# Editing a nanobody against a DUF1488 domain-containing protein

The target, a DUF1488 domain-containing protein from Paraburkholderia sp. PGU19: MAASNELRIMRRGGDLFFNHVYDDTILMIQVTHECLADVFGSEGAPDQDVKTLQANLSAIVKVATEKALRGEASPIRVTVADF

The starting nanobody binder, numbered sequentially along its chain: QVQLVESGGGSVQAGGSLRLSCAASGNTVSNYNFGWFRQAPGKEREGVAALITLLEDAYYADSVKGRFTVSLDNAKNTVYLQMNSLKPEDTALYYCAAVSIRRPGISLKTESFDYWGQGTQVTVSA

The predicted pose of the binder on its target:
């Protein structure tokens, strides 16, 4: 299964949504605005939130993948509580 | 429950194009993620493409990447598969499949999908 080269990110209600492929499975991931700010240091502007997400992608997808493997429903929410 | 009906199949020469339609009824397409599958005679049904409707994000089998495109028309409650640069190897019965958007994770495997259409035949001659 092949994804595009560019990560598609949707902003909704301040949170960021994107898809990630893990082990040929497509996961929909939601990262809360608070997580980007409080855990990863984003200053909160939309472009800074996107840059922060991209810079911390491996940590974010690790948490999301673990939550998906436990059977959490889509979208998989990544919050401050997960760190 | 959603019902799916494929259409748009037919015969075409290699290098040609076809667009398949998957008309959904009984529920809105926005509640489902979709897949396109195909089955050639004597072969197992294989995944061709998946569509995550929230982002309209599409994923493709390596064999069709760059030639096939999935799209969605919410107003017509229909999913499309645009097939370009067709090859004889693309000859198969093509199926549309759907699964709840709440399913955690989907893949290009039949087990990821709960609802299936009857299929539409695509035949590509050399």
């Amino acid at each position: 299964m092949a994804a595009s080269n560019e990560l598609r990110i949707m902003r909704r209600g301040g949170d960021l949504f994107f898809n990630h492929v893990y082990d040929d499975t497509i996961l929909m991931i939601q990262v809360t605005h608070e997580c980007l700010a409080d855990v990863f240091g984003s200053e909160g502007a939309p472009d800074q939130d996107v840059k922060t997400l991209q810079a911390n992608l491996s940590a974010i997808v690790k948490v999301a993948t673990e939550k998906a493997l436990r059977g959490e429903a889509s979208p998989i929410r990544v919050t401050v509580a997960d760190f | 429950q959603v019902q799916l009906v494929e259409s748009g199949g037919g015969s075409v020469q290699a290098g040609g194009s076809l667009r398949l339609s998957c008309a959904a009824s009984g529920n809105t397409v926005s509640n489902y993620n979709f897949g396109w599958f195909r089955q050639a005679p004597g072969k197992e049904r294989e995944g061709v493409a998946a569509l995550i409707t929230l982002l309209e994000d599409a994923y493709y089998a390596d064999s069709v990447k760059g030639r096939f495109t999935v799209s969605l028309d919410n107003a017509k409650n229909t999913v499309y598969l645009q097939m370009n640069s067709l090859k004889p190897e693309d000859t198969a019965l093509y199926y549309c499949a759907a699964v709840s958007i709440r399913r955690p994770g989907i893949s290009l495997k039949t087990e990821s999908f709960d609802y299936w259409g009857q299929g539409t035949q695509v035949t590509v001659s050399a």

Every structure and change in binding here is computed, not measured.

## Step 1: L55→V/R103→H/G105→R

Problem: In the model, does L55→V/R103→H/G105→R tighten or loosen the complex?

Solution: It loosens it greatly, leaving no reliable pose, so the starting design remains the baseline. In CDR2, binder L55 rests against target M10 and F18, and its backbone hydrogen-bonds to target R8. Shorter valine may not reach as far, though the two CDR3 edits could also be responsible.

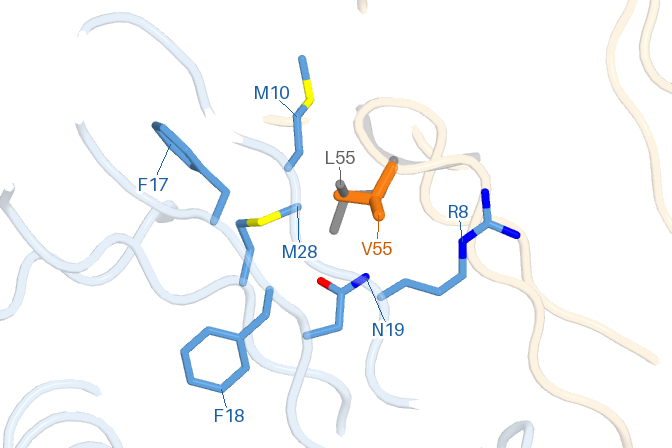
L55→V near target R8, M10 and F18, with the old side chain gray, the new one orange and target residues blue. Only one of the repeated predictions is pictured each time, with dashes for its possible hydrogen bonds; the description keeps to bonds found in a majority of the models.

## Step 2: R103→L/I106→T/L108→Y

Problem: Does the R103→L/I106→T/L108→Y variant lose predicted affinity?

Solution: Yes, a great deal, and its placement becomes uncertain. Binder I106 lies against target I26, and binder L108 against target M1. Polar threonine and bulky tyrosine may suit these greasy contacts poorly. The baseline stays.

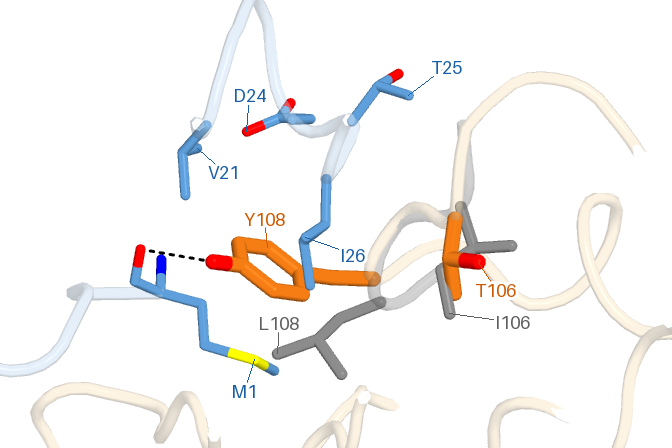
L108→Y and I106→T near target M1, T25 and I26.

## Step 3: E56→D/R103→S/I106→N

Problem: Is E56→D/R103→S/I106→N likely to make the binder stickier?

Solution: No, likely less sticky, with no dependable pose, and the edits are dropped. Binder E56 bonds to target R8 through backbone, which aspartate could preserve. Polar asparagine beside target I26 is a plausible culprit, but is not tested alone.

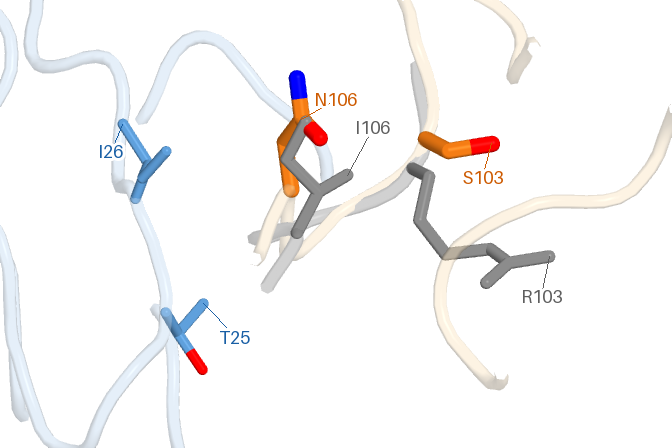
I106→N and R103→S near target T25 and I26.

## Step 4: Y59→W/G105→S/I106→S

Problem: Does Y59→W/G105→S/I106→S impair modelled binding?

Solution: Yes, severely, and the model settles on no pose. Binder Y59, in CDR2, covers target M1, A3, V21 and I26. Tryptophan may crowd this nonpolar patch, while serine at binder position 106 offers it little. The baseline holds.

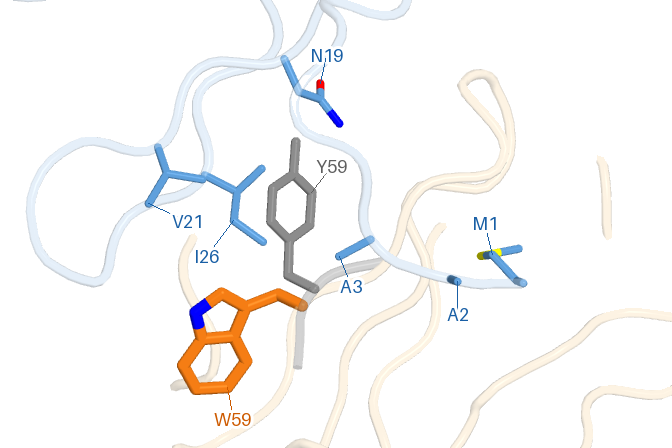
Y59→W near target M1, A3, V21 and I26.

## Step 5: L55→Y

Problem: Is predicted binding lower or higher after L55→Y?

Solution: Lower, with no trustworthy pose, so leucine stays. This lone edit suggests that the site by target M10 and F18, although hydrophobic, accommodates a large, rigid ring poorly.

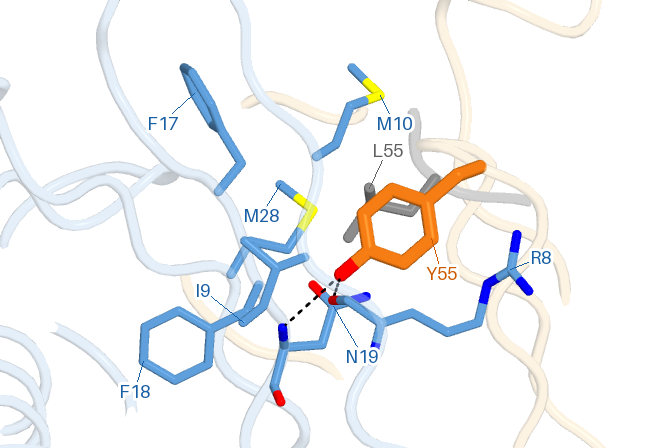
L55→Y near target R8, M10, F17 and F18.

## Step 6: Y59→R/I106→V/S107→M

Problem: Does Y59→R/I106→V/S107→M strengthen computed binding?

Solution: No, it gets much weaker, and the pose is unresolved. Arginine brings a charge to the binder position facing target V21 and I26, a likely mismatch, though the accompanying CDR3 edits cloud the cause. None is kept.

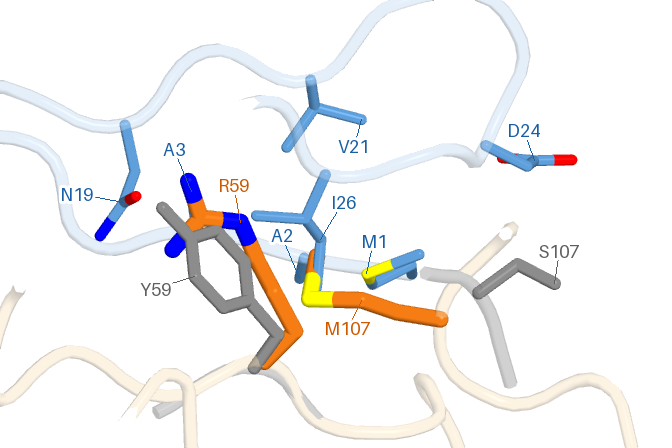
Y59→R and S107→M, laid onto the baseline's pose, near target M1, V21, D24 and I26.

## Step 7: L55→Y/Y59→F/S107→Y

Problem: Does L55→Y/Y59→F/S107→Y tighten or loosen the modelled complex?

Solution: It loosens it greatly, with no clear pose, and is discarded. Tyrosine facing target M10 and F18 is already unfavorable alone, so this step says little about either companion edit.

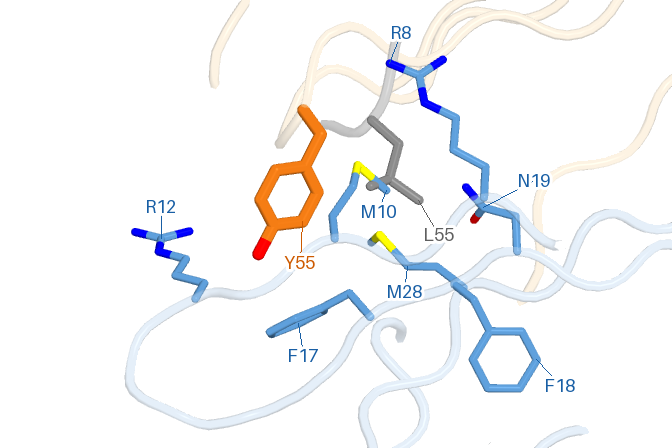
L55→Y near target M10, F17, F18 and M28.

## Step 8: S107→N

Problem: Does the S107→N variant lose predicted affinity?

Solution: No, it is about the same, and the baseline is unchanged. Binder S107 only grazes target M1, D24 and T25, and asparagine grazes the last two. Swapping small polar residues at this edge seems to matter little.

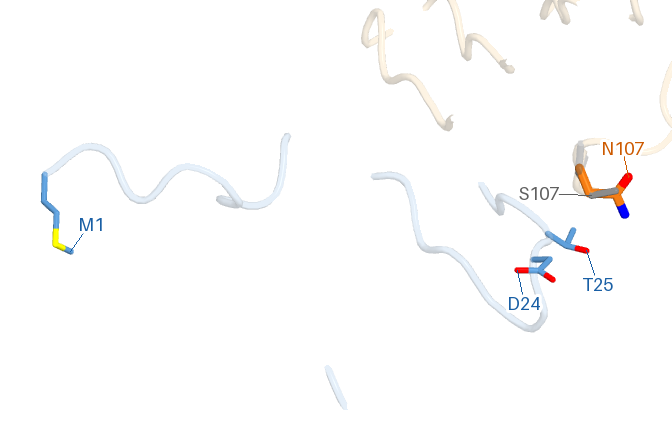
S107→N near target M1, D24 and T25.

## Step 9: I52→Y/L55→S/G105→A

Problem: Is I52→Y/L55→S/G105→A likely to make the binder stickier?

Solution: No, likely far less sticky, without a credible pose. Binder I52 sits against target N19 and I26, where tyrosine may be too large, and serine gives up most of the nonpolar surface of binder L55. The baseline stands.

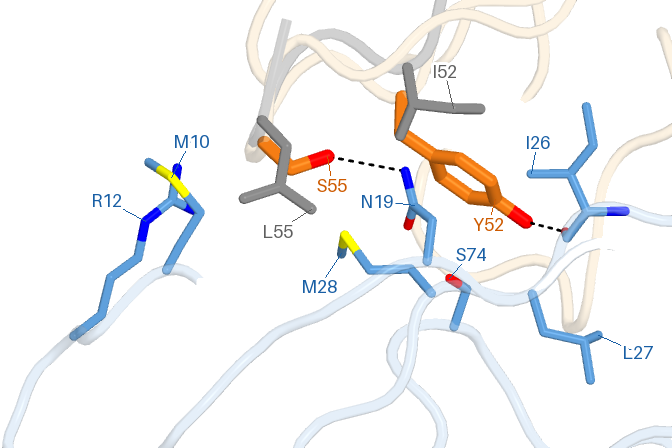
I52→Y and L55→S near target M10, N19, I26 and M28.

## Step 10: L54→T/L55→M/I106→L

Problem: Does L54→T/L55→M/I106→L impair predicted binding?

Solution: Yes, and the set is dropped. Binder L54 presses on target M10, F17 and M28, whereas threonine only brushes the two methionines. Binder M55 reaches more of the target than leucine, and binder L106 keeps the contacts with target I26, but binder Y59 loses target M1. Thinner packing at position 54 is a plausible cause.

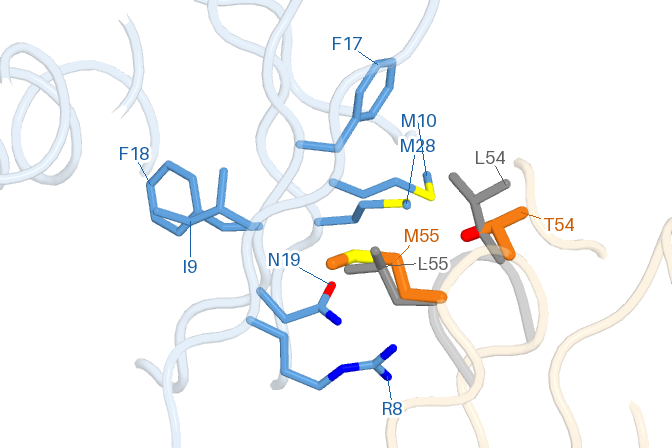
L55→M and L54→T near target M10, F17, F18 and M28.

## Step 11: L54→M/D57→E/P104→Q

Problem: Is computed binding lower or higher after L54→M/D57→E/P104→Q?

Solution: Higher, and this becomes the baseline. In CDR3, binder P104 merely skims target G71 to S74. Glutamine, with its long reach and polar amide, hydrogen-bonds to the backbone of target A68 and E72 and nestles against both, plus A73 and I76.

Binder M54 retains leucine's contacts and adds target R12, while binder E57 preserves the hydrogen bond to target N19. Packing lapses between binder K65 and target A2, and between binder I106 and target I26. Glutamine changes the contacts most, but the credit cannot be divided.

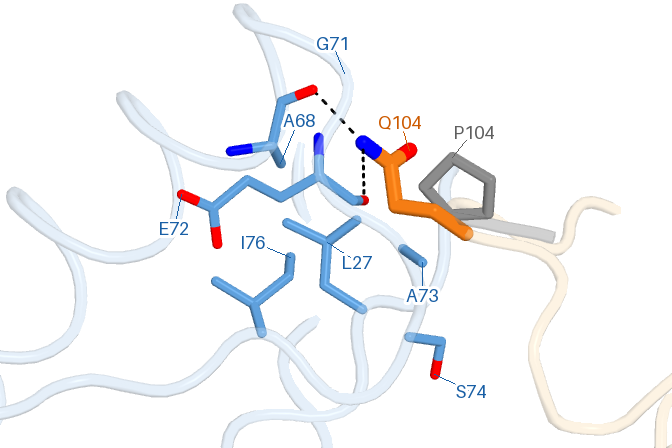
P104→Q near target A68, E72, A73 and I76.

## Step 12: L108→N

Problem: Does L108→N strengthen modelled binding?

Solution: No, it gets weaker, so leucine stays. Binder L108 has no stable target contact in this baseline, whereas asparagine touches target M1, and binder I106 regains its packing on target I26. These contacts do not explain the loss.

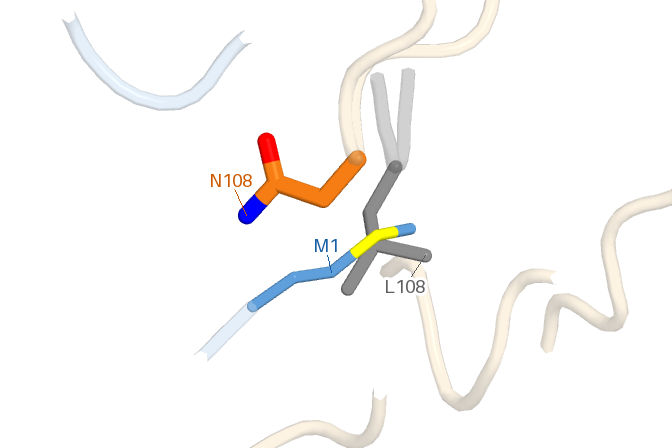
L108→N near target M1.

## Step 13: Y59→F

Problem: In the model, does Y59→F tighten or loosen the complex?

Solution: It tightens it, and the edit joins the baseline. Binder Y59 now contacts target V21 and I26, and phenylalanine adds target M1 and N19. Elsewhere, binder E57 gains target R8 and binder L55 loses target M10. Removing the hydroxyl probably lets the ring settle better on this mostly nonpolar patch.

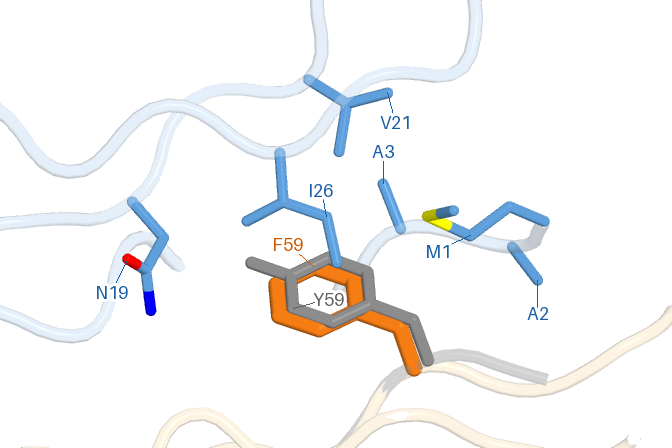
Y59→F near target M1, N19, V21 and I26.

## Step 14: I52→P/L55→K/I101→T

Problem: Does the I52→P/L55→K/I101→T variant lose predicted affinity?

Solution: Yes, heavily, and no convincing pose emerges. Proline may distort CDR2 beside target N19 and I26, while lysine brings a positive charge toward target R8, F17 and F18. Binder I101 has only a glancing contact with target S74. The baseline stays.

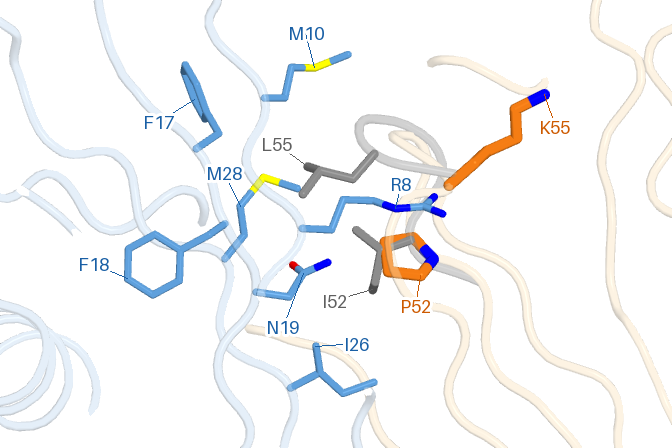
L55→K and I52→P, laid onto the baseline's pose, near target R8, F18, N19 and I26.

## Step 15: F59→L

Problem: Is F59→L likely to make the binder stickier?

Solution: No, likely far less sticky, so phenylalanine remains. Its ring spans target M1, N19, V21 and I26, whereas leucine just skims target D24 and I26, and neighboring contacts shift. Hydrophobicity alone seems insufficient: the patch appears to need a broad, flat ring.

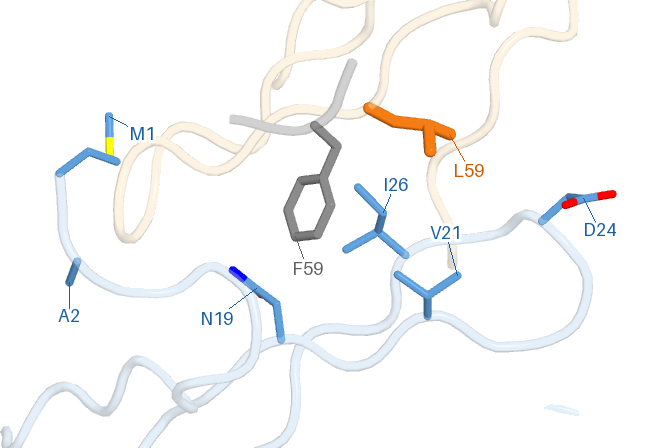
F59→L near target M1, V21, D24 and I26.

## Step 16: L55→M/S100→N/E111→S

Problem: Does L55→M/S100→N/E111→S impair computed binding?

Solution: No, it improves it, and all three edits carry forward. Binder M55 keeps the backbone bond to target R8 and the packing on R8, F17 and F18, gaining target I9 and M10 while losing M28. Its flexible, unbranched chain may follow this surface well. Binder positions 100 and 111 make no lasting target contact before or after, but could contribute indirectly.

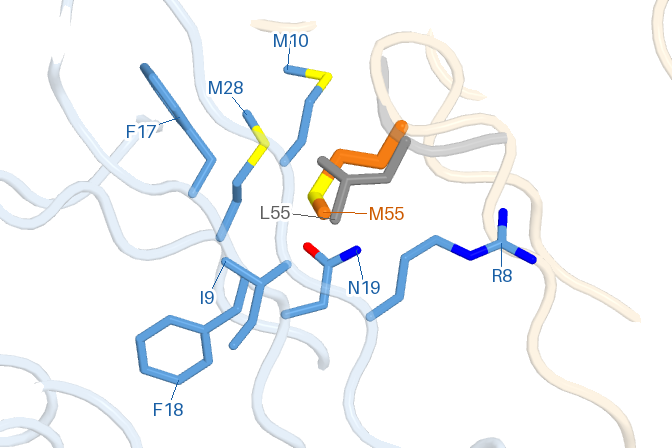
L55→M near target R8, I9, M10, F17 and F18.

## Step 17: E56→Y/R102→N/S107→D

Problem: Is predicted binding lower or higher after E56→Y/R102→N/S107→D?

Solution: Much lower, and the baseline holds. Binder R102 shares a backbone-to-backbone hydrogen bond with target S74, which asparagine loses, perhaps through a shift in the loop. Binder Y56 keeps the backbone bond to target R8. Binder D107 puts a negative charge near target D24, another possible cost.

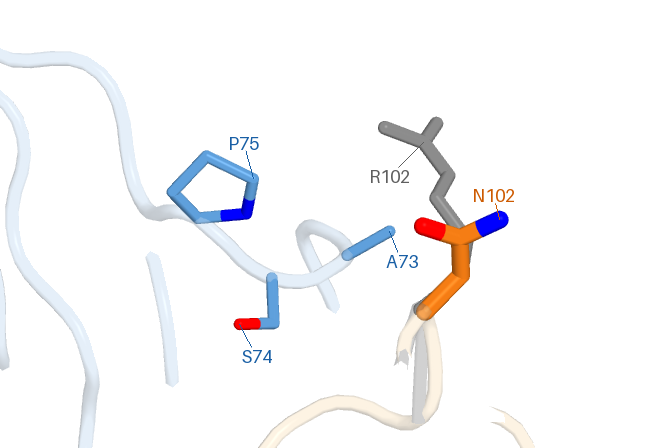
R102→N near target A73, S74 and P75.

## Step 18: M55→I/Q104→I/S107→I

Problem: Does M55→I/Q104→I/S107→I strengthen modelled binding?

Solution: No, it gets far weaker, with no reliable placement. Isoleucine lacks the amide that binder Q104 can offer the backbone of target A68, and may fit against target M10 and F18 less readily than binder M55 does. The edits are dropped.

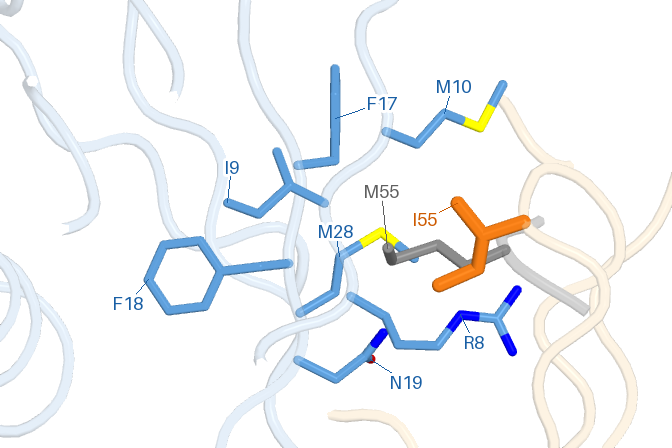
M55→I near target R8, M10, F17 and F18.

## Step 19: A50→G/E57→P/F59→Y

Problem: Does A50→G/E57→P/F59→Y tighten or loosen the predicted complex?

Solution: It loosens it greatly, leaving the pose in doubt and the baseline in place. Proline cannot reproduce the side-chain hydrogen bonding of binder E57, which engages target N19, and tyrosine undoes the favorable edit of step 13. Binder A50 has only faint contact with target I26.

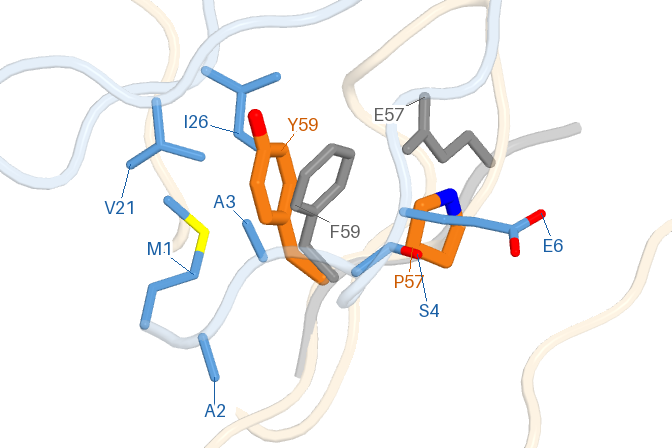
F59→Y and E57→P, laid onto the baseline's pose, near target M1, A3, V21 and I26.

## What the target wants

The best design, from step 16, carries L54→M/L55→M/D57→E/Y59→F/S100→N/P104→Q/E111→S. It is predicted to bind far better than the start, with a confidently modelled interface.

Its sequence: QVQLVESGGGSVQAGGSLRLSCAASGNTVSNYNFGWFRQAPGKEREGVAALITMMEEAFYADSVKGRFTVSLDNAKNTVYLQMNSLKPEDTALYYCAAVNIRRQGISLKTSSFDYWGQGTQVTVSA

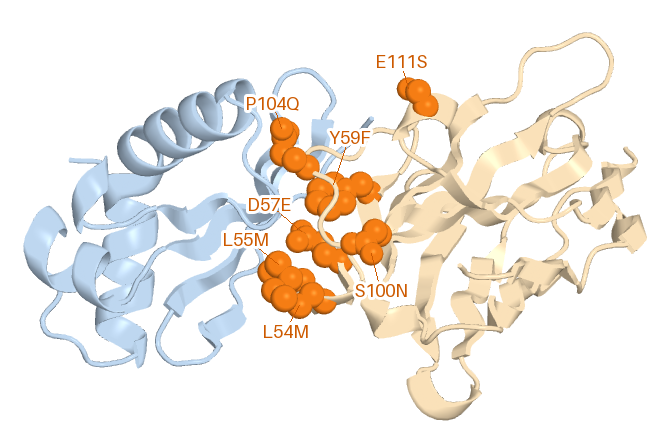
The whole final complex, with the target pale blue, the binder pale orange and side chains that differ from the start as orange spheres.

The predictions favor a largely hydrophobic CDR2. Binder I52 meets target N19 and I26, flexible methionines at binder positions 54 and 55 cover the surface around target M10 and F17, and phenylalanine at 59 spans target M1, V21 and I26. The single edits at 59 give the firmest evidence, preferring phenylalanine to both tyrosine and leucine.

Polar contacts complete the modelled interface. Binder E57 hydrogen-bonds to target N19, and binder Q104 to the backbone of target A68. The binder's backbone holds target R8 from positions 55 and 56, target S74 from 102 and target I26 from 106, so loop shape probably matters too.

The predictions argue against tyrosine at binder position 55, leucine at 59 and asparagine at 108. More tentatively, since these occur only in combinations, they disfavor prolines at 52 and 57, and small polar or charged side chains at the hydrophobic positions 54, 55, 59 and 106.